Designing a minibinder for a DUF6985 domain-containing protein

The surface this binder covers is one side of a target helix, together with neighbouring loops, strand residues and the start of another helix. The target is a DUF6985 domain-containing protein from Enterocloster clostridioformis, possibly just one domain of it, and the binder is a helical protein of 93 residues.

Target sequence: MNSNEIEDMSITIKMFGRQYTISLIFRLRENAGSACITPEMVAAAKKFSENINVKIAEATTAIRHFYETEVKDRAEDGFCEYSKLCTSADLCKVVKPSRIYIDDVNDGNTSEVFLGFIFECSWNKDGFAIRYDSDGNIVGVGTAAIME

Starting binder: SFKLSEDEIKKSLKLIKAEFADTEAELKKYLAQGETAEDIEDIAEEMANVLNVLIKQAEDLGNKKLADLAQEELEIVAEKLAYIRREIKKANQ

Modelled complex:
């Protein structure tokens, strides 16, 4: 976490048959005029939080799909838990929610607020992430690199 | 963006069906292992929520038959969820 990340609150969510307390983190870019949390960032975070159960369902579906298409067939020999991961409950062994970023890309005249739901996972050291626009629509799924 | 193909939706439905093929045995297994029935309820609720995503995805593809299949599975999961909730209420008394 760098000096431009502000942890404002924590939320408790249920996912993969487990309960997690994760942080919502406001990331501030070092652009001129954007060194603080903007009303647009707050509005996006509020909208996301008000719909959190829908966002969890969408994220779970995306992760199950990614796992089935990109991970399961590439699982290493002798990794029996991959062959048994057919349910959300089994996914808690290989993936967990870590944090939510509220981010803003500001080029001086234009502000683009987006969110990232970040996961730690066993199949990639760079994690897994779902990127959302300010209205909460999924616009990217991949590693945490999609947040850059 | 995030969109599933018809085959991916069908695969997800197959996996959900397999997860709770025997809800009574699964509940007894969880209780015998010392896990709480609330954990089982949370899993069932999550699967119902995933099925709602699949229904919407199928509707967005214009595939009414696939949406109806996902809806049928949602109704089955909802019945299992009601059973699980009843057993939780009994266990907490």
């Amino acid at each position: 976490m760098n000096s431009n990340e502000i942890e404002d609150m924590s939320i408790t969510i249920k996912m993969f048959g487990r309960q997690y307390t994760i942080s919502l983190i406001f990331r501030l870019r070092e652009n001129a005029g954007s060194a603080c949390i903007t009303p647009e960032m707050v509005a996006a975070a509020k909208k996301f939080s008000e719909n959190i159960n829908v966002k969890i369902a969408e994220a779970t579906t995306a992760i199950r799909h990614f796992y089935e298409t990109e991970v399961k067939d590439r699982a290493e020999d002798g990794f029996c838990e991959y062959s048994k991961l057919c349910t959300s409950a089994d996914l808690c062994k290989v993936v967990k929610p870590s944090r939510i970023y509220i981010d803003d890309v500001n080029d001086g005249n234009t502000s683009e607020v987006f969110l990232g739901f970040i996961f730690e996972c066993s199949w990639n050291k760079d994690g897994f992430a779902i990127r959302y626009d300010s209205d909460g629509n999924i616009v990217g799924v991949g590693t945490a690199a999609i947040m850059e | 963006s995030f969109k599933l193909s018809e085959d991916e939706i069908k695969k997800s439905l197959k996996l959900i069906k397999a997860e709770f093929a025997d809800t009574e045995a699964e509940l007894k297994k969880y209780l015998a292992q010392g896990e709480t029935a609330e954990d089982i309820e949370d899993i069932a609720e999550e699967m119902a929520n995933v099925l709602n995503v699949l229904i919407k995805q199928a509707e967005d593809l214009g595939n009414k038959k696939l949406a109806d299949l996902a809806q049928e599975e949602l109704e089955i999961v909802a019945e299992k969820l009601a059973y699980i909730r009843r057993e939780i209420k009994k266990a907490n008394q």

Every structure and every verdict on binding here is a computed prediction, with nothing measured. Each round makes one substitution in the incumbent, the best design so far, and compares the two.

Round 1. Should I expect Asn52Pro to boost binding? Result: No, expect a steep decline. Asn52, in the binder's second helix, has no lasting contact with the target, yet the proline variant cannot be placed with confidence. Proline lacks the backbone NH that a helix needs, so it probably distorts the stretch carrying binder Val50 and Val53, both of which touch the target.

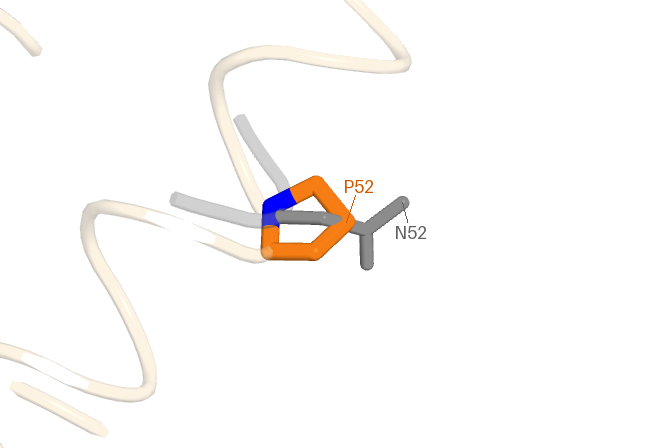
Asn52Pro, with the old side chain gray and the new one orange; target residues, blue in these close-ups, are too distant to appear. The close-ups each come from a single predicted structure, whose polar contacts are dashed; some don't hold up in repeat predictions, and the text doesn't count them.

Round 2. Is the Glu8Met variant predicted to bind more tightly than the incumbent? Result: No, it comes out weaker. Either side chain rests on target His65 from the binder's first helix. Elsewhere, binder Glu46 loses target Thr60 and Ser88 but gains a hydrogen bond to the Gly17 backbone, and binder Leu4 replaces Phe2 against target Thr61. The greasy methionine may shift how the binder sits.

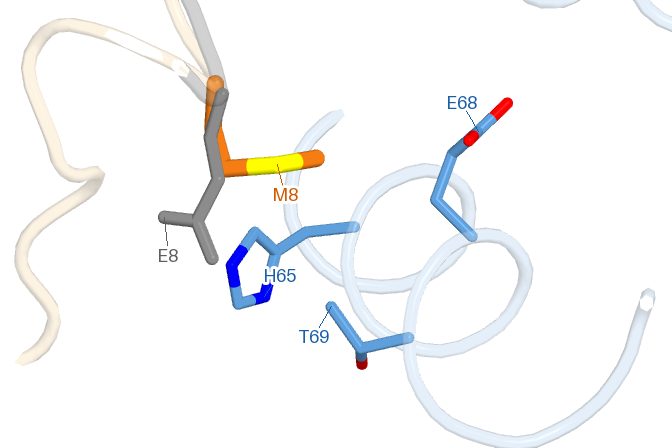
Glu8Met with target His65, Glu68 and Thr69.

Round 3. Does Glu19Leu leave predicted binding better or worse? Result: Much worse. Glu19, in the first helix, lies against target Thr87, and with leucine the model finds no dependable placement. Target Arg64 and Ser88 are close by, so this spot likely favors a carboxylate over a hydrocarbon.

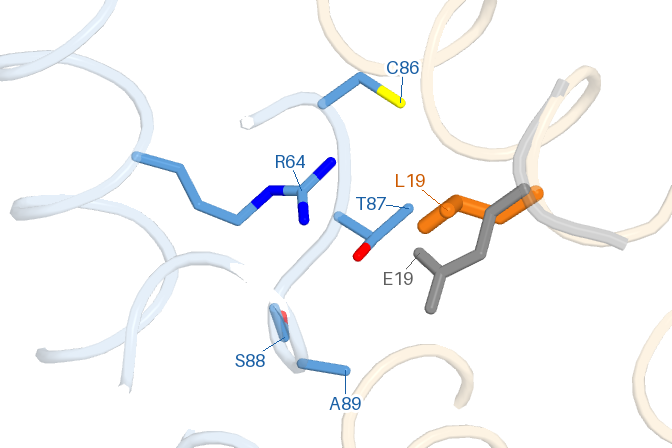
Glu19Leu, laid onto the earlier design's pose, with target Arg64, Thr87 and Ser88.

Round 4. Plainly, does Thr23Ile help or harm modelled binding? Result: It helps, and the variant becomes the incumbent. Neither residue at this first-helix position stays in touch with the target, but binder Glu19, a turn away, gains a hydrogen bond to target Ser88. Isoleucine may steady the helix and so position that glutamate better.

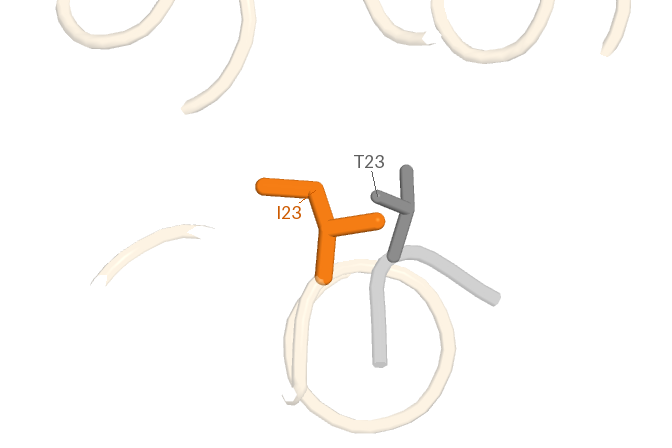
Thr23Ile, with no target residue near enough to draw.

Round 5. Should I expect a boost in binding from Tyr30Lys? Result: Yes, a boost is likely, and the new incumbent keeps it alongside Ile23. Neither the aromatic ring nor the lysine, farther along the first helix, holds any contact with the target. The contacts do not explain this gain.

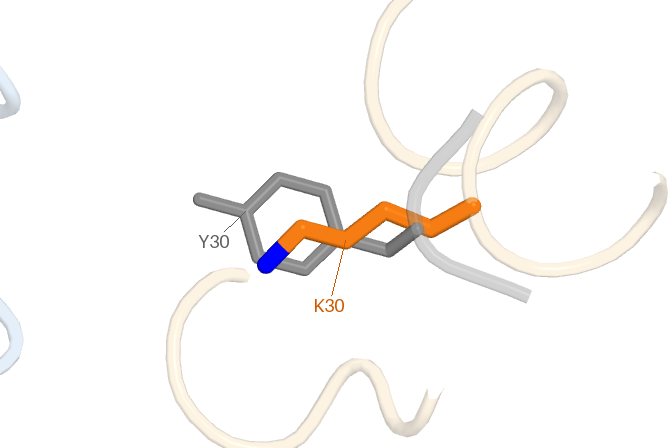
Tyr30Lys, with no target residue in range.

Round 6. Is the Asp39Pro variant expected to hold the target more tightly? Result: No, predicted binding is weaker. Both residues only graze target Gly17, but farther along the second helix, binder Met47 loses its contact with target Arg64. The rigid proline may alter the set of that helix.

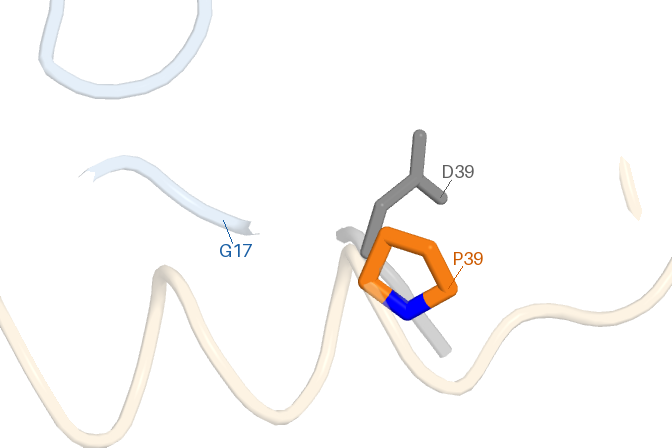
Asp39Pro beside target Gly17.

Round 7. Does Asp42Lys make for better or worse predicted binding? Result: Far worse. From the second helix, Asp42 lies against target Lys14 and forms a salt bridge with it. Lysine gives up that partner and rests on target Gly17, while binder Met47 loses target Arg64. Swapping an attractive charge pair for a repulsive one is the probable cause.

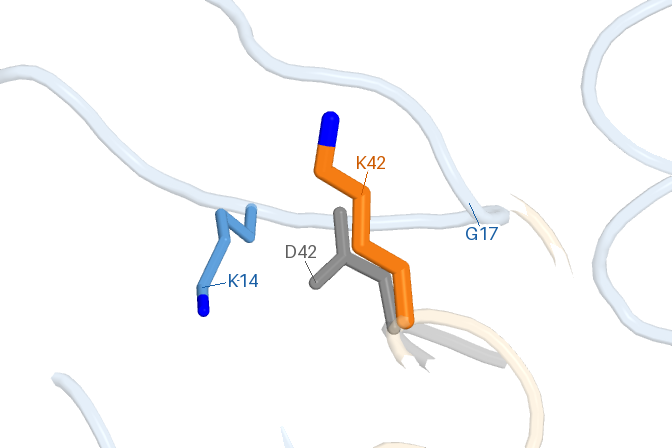
Asp42Lys with target Lys14 and Gly17.

Round 8. Does Met47Leu help or harm binding in the model? Result: It helps, and joins Ile23 and Lys30 in the incumbent. Methionine at this second-helix position leans on target Arg64, whereas leucine only brushes it, so added contact cannot be the reason. The shorter, less flexible leucine may stabilize the binder or leave the arginine more room.

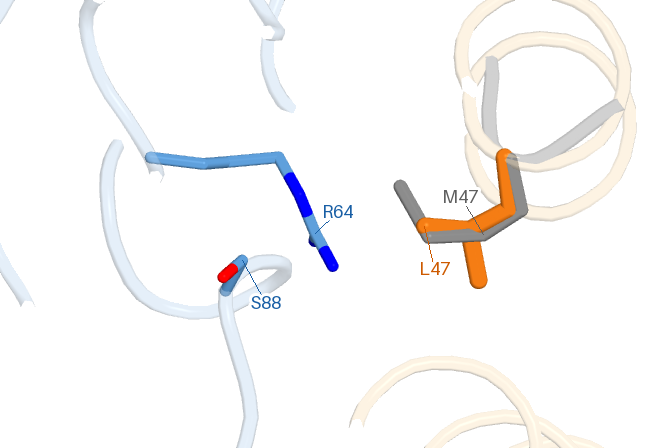
Met47Leu with target Arg64 and Ser88.

Round 9. Should I expect Glu46Gln to strengthen binding? Result: No, expect about the same, so the incumbent stands. Glu46, in the second helix, fits against target Met15, Phe16 and Thr60 and hydrogen-bonds to the Phe16 backbone. Glutamine keeps all of this except Met15, although binder Glu19 loses its bond to the backbone of target Ser88. Shape and hydrogen bonding seem to matter more than charge at position 46.

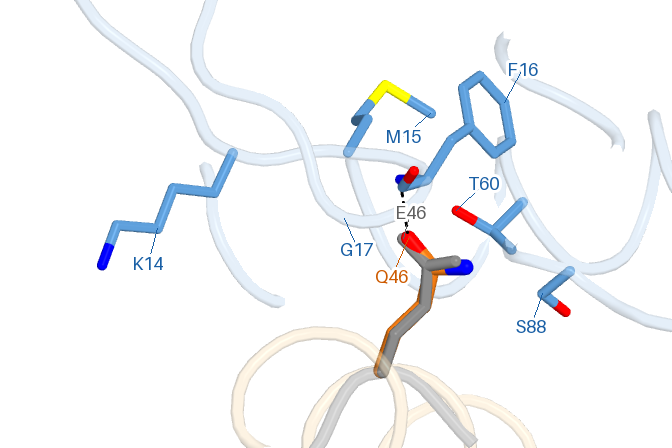
Glu46Gln with target Met15, Phe16 and Thr60.

Round 10. Is the Glu8Ala variant predicted to bind more tightly? Result: No, it is essentially unchanged and is not kept. Alanine hardly reaches target His65, on which the glutamate rests. Binder Phe2 also loses that histidine, binder Glu19 loses its bond to the backbone of target Ser88, and binder Glu46 trades packing on target Phe16 for a hydrogen bond to Thr60. Glu8 looks dispensable, which suggests that round 2 reflects something methionine adds.

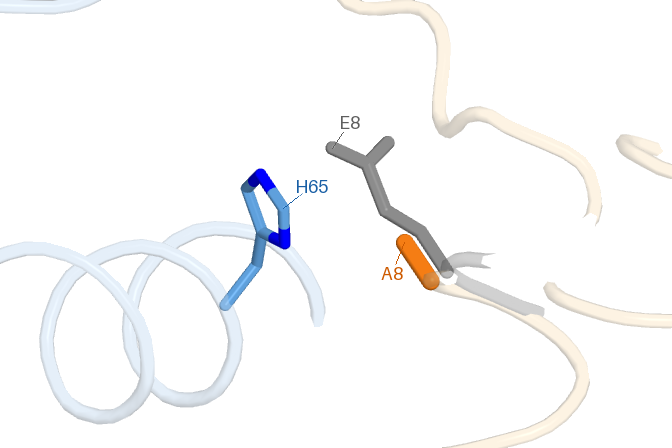
Glu8Ala beside target His65.

Round 11. Does Glu19Ala leave predicted binding better or worse? Result: Worse, by a wide margin. In the current incumbent, Glu19 forms a salt bridge with target Arg64, hydrogen-bonds to the side chain and backbone of Ser88, and lies against Thr87. Alanine retains only the Thr87 contact, which points to the polar interactions as the valuable part.

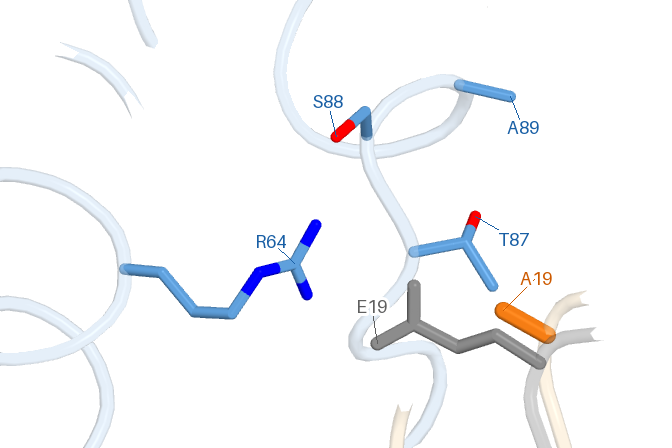
Glu19Ala with target Arg64, Thr87 and Ser88.

Round 12. Is Glu19Arg predicted to help or harm binding? Result: It harms it badly. The model no longer settles on a credible complex. Arginine is long and polar, but it would bring a positive charge toward target Arg64 and offer hydrogen-bond donors to Ser88 where glutamate offers acceptors.

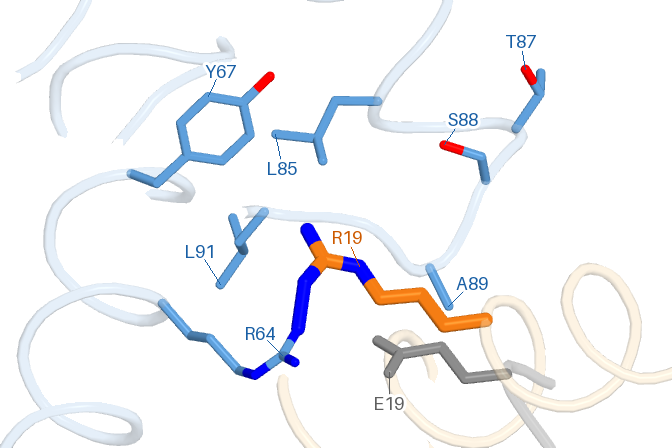
Glu19Arg with target residues including Arg64, Tyr67, Thr87 and Ser88.

Round 13. Should I expect Glu46Ile to boost binding? Result: No, expect a large drop. The variant has no trustworthy docked arrangement. Isoleucine branches close to the backbone and has no polar tip, so unlike glutamate or glutamine, its side chain cannot hydrogen-bond to the backbone of target Phe16. That is a likely reason for the loss.

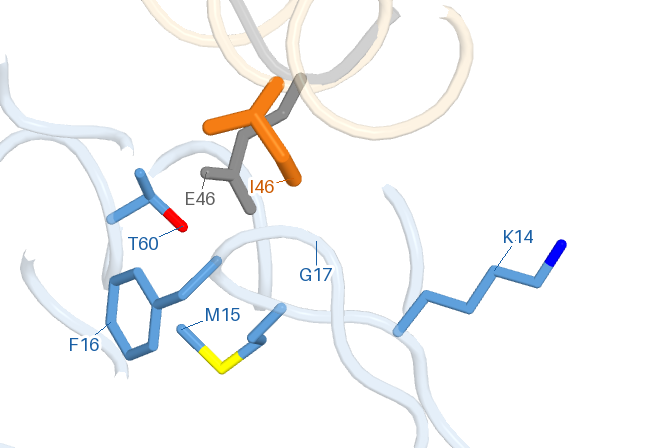
Glu46Ile, laid onto the earlier design's pose, with target Met15, Phe16 and Thr60.

Round 14. Does the Glu19Ser variant bind more tightly in the model? Result: No, predicted binding is much weaker. Serine still hydrogen-bonds to target Ser88, but loses its backbone, Thr87 and the Arg64 salt bridge. Binder Glu46 pairs with Arg64 instead and leaves target Met15, while binder Phe2 leaves target His65. A short hydroxyl apparently cannot replace glutamate's reach and charge.

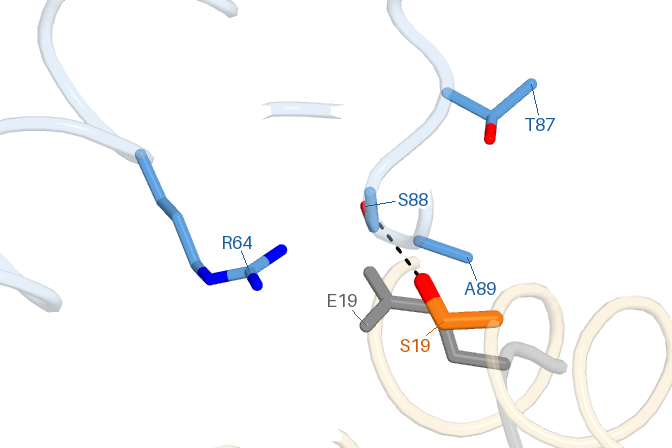
Glu19Ser with target Arg64, Thr87 and Ser88.

Round 15. Does Ile16Asp leave modelled binding better or worse? Result: Much worse. Ile16, in the first helix, only skims target Arg64, whereas aspartate forms a salt bridge with it. Binder Glu8, Leu15 and Glu46 gain contacts too, but binder Phe2 loses target His65, Ile43 loses target Gly17, and Glu46 loses target Thr60. Isoleucine may support the binder's own packing, and aspartate is a poor helix former, costs that could outweigh a new charge pair.

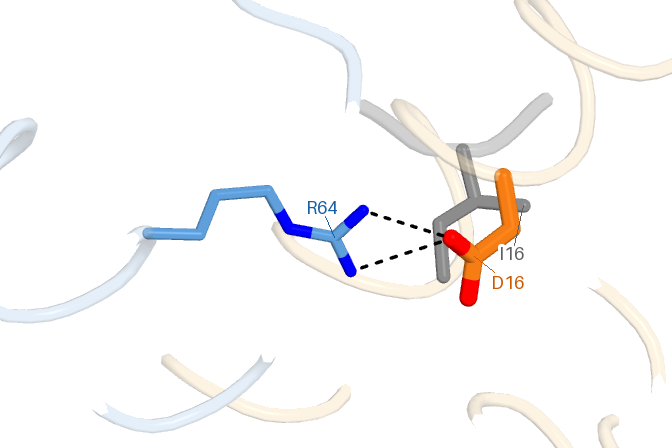
Ile16Asp beside target Arg64.

Round 16. Plainly, is Leu15Thr expected to help or harm binding? Result: Neither, really, so leucine stays. From the first helix, binder Leu15 rests on target Glu68, while the smaller threonine just brushes target Arg64. Binder Glu46 also slips off target Met15. Neither lost contact appears to contribute much.

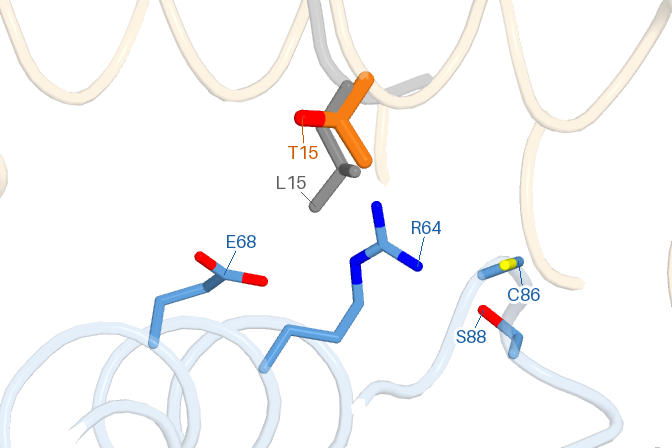
Leu15Thr with target Arg64, Glu68, Cys86 and Ser88.

Round 17. Should I expect Val50Tyr to boost binding? Result: No, expect a sharp decline. Val50, in the second helix, sits against target Thr60, whereas tyrosine lies on Thr61 and Arg64. Binder Glu8 and Glu46 gain hydrogen bonds to target His65 and the Gly17 backbone, respectively, but binder Leu15 loses target Glu68 and Glu46 loses target Thr60. The ring is probably too large to preserve the close fit.

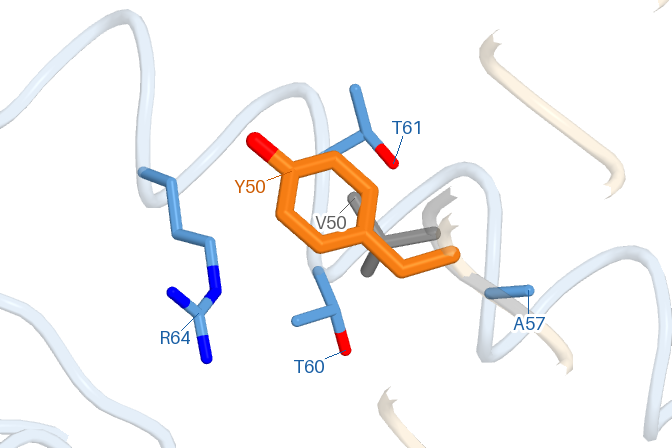
Val50Tyr with target Ala57, Thr60, Thr61 and Arg64.

Round 18. Is the Glu46Met variant predicted to bind more tightly than the incumbent? Result: No, it comes out far weaker. Methionine nestles against target Phe16, Thr60 and Ser88, and binder Ile43 gains contact with Phe16, but the Met15 contact and the hydrogen bond to the Phe16 backbone are gone. Since glutamine also loses Met15 and is tolerated, the missing hydrogen bond is the likelier cause.

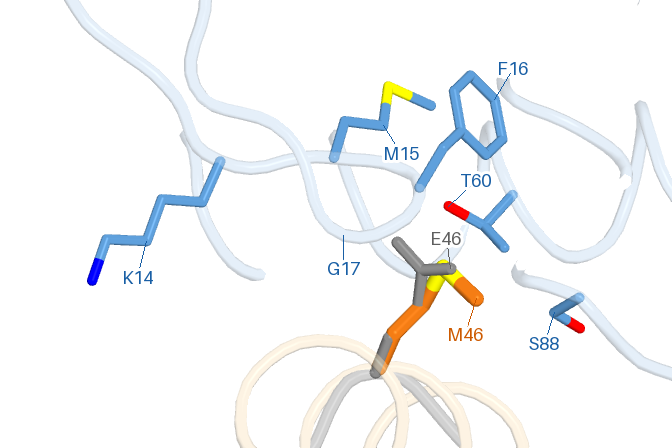
Glu46Met with target Met15, Phe16, Thr60 and Ser88.

The best design overall is Thr23Ile/Tyr30Lys/Met47Leu. It is predicted to bind far better than the starting binder, and its interface is modelled with confidence.

Final binder: SFKLSEDEIKKSLKLIKAEFADIEAELKKKLAQGETAEDIEDIAEELANVLNVLIKQAEDLGNKKLADLAQEELEIVAEKLAYIRREIKKANQ

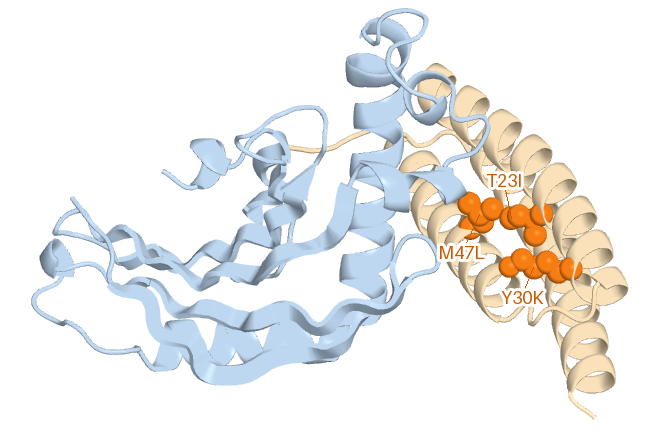
The final complex, with the target pale blue, the binder pale orange and the side chains changed from the start as orange spheres.

What does this target want from a binder? The predictions favor well-placed polar side chains. At binder position 19 they favor glutamate, which reaches target Arg64 and Ser88; leucine, alanine, arginine and serine all fare far worse. At position 46 they favor glutamate or glutamine, able to hydrogen-bond to the backbone of target Phe16, over isoleucine or methionine. At position 42 they favor aspartate, opposite target Lys14, over a positive charge.

Nonpolar packing surrounds these anchors. Binder Val50 suits target Thr60 better than bulky tyrosine does. Binder Phe2, Leu4 and Val53 also lie along that target helix, and Ile43 meets target Gly17 and Ala89, though these positions are untested. Position 8 tolerates alanine, and position 15 threonine. The predicted gains come from Ile23, Lys30 and Leu47, which have little or no contact with the target and presumably act indirectly. The predictions argue against proline at 39 or 52, methionine at 8, and aspartate in place of Ile16, even though that last substitution adds a salt bridge.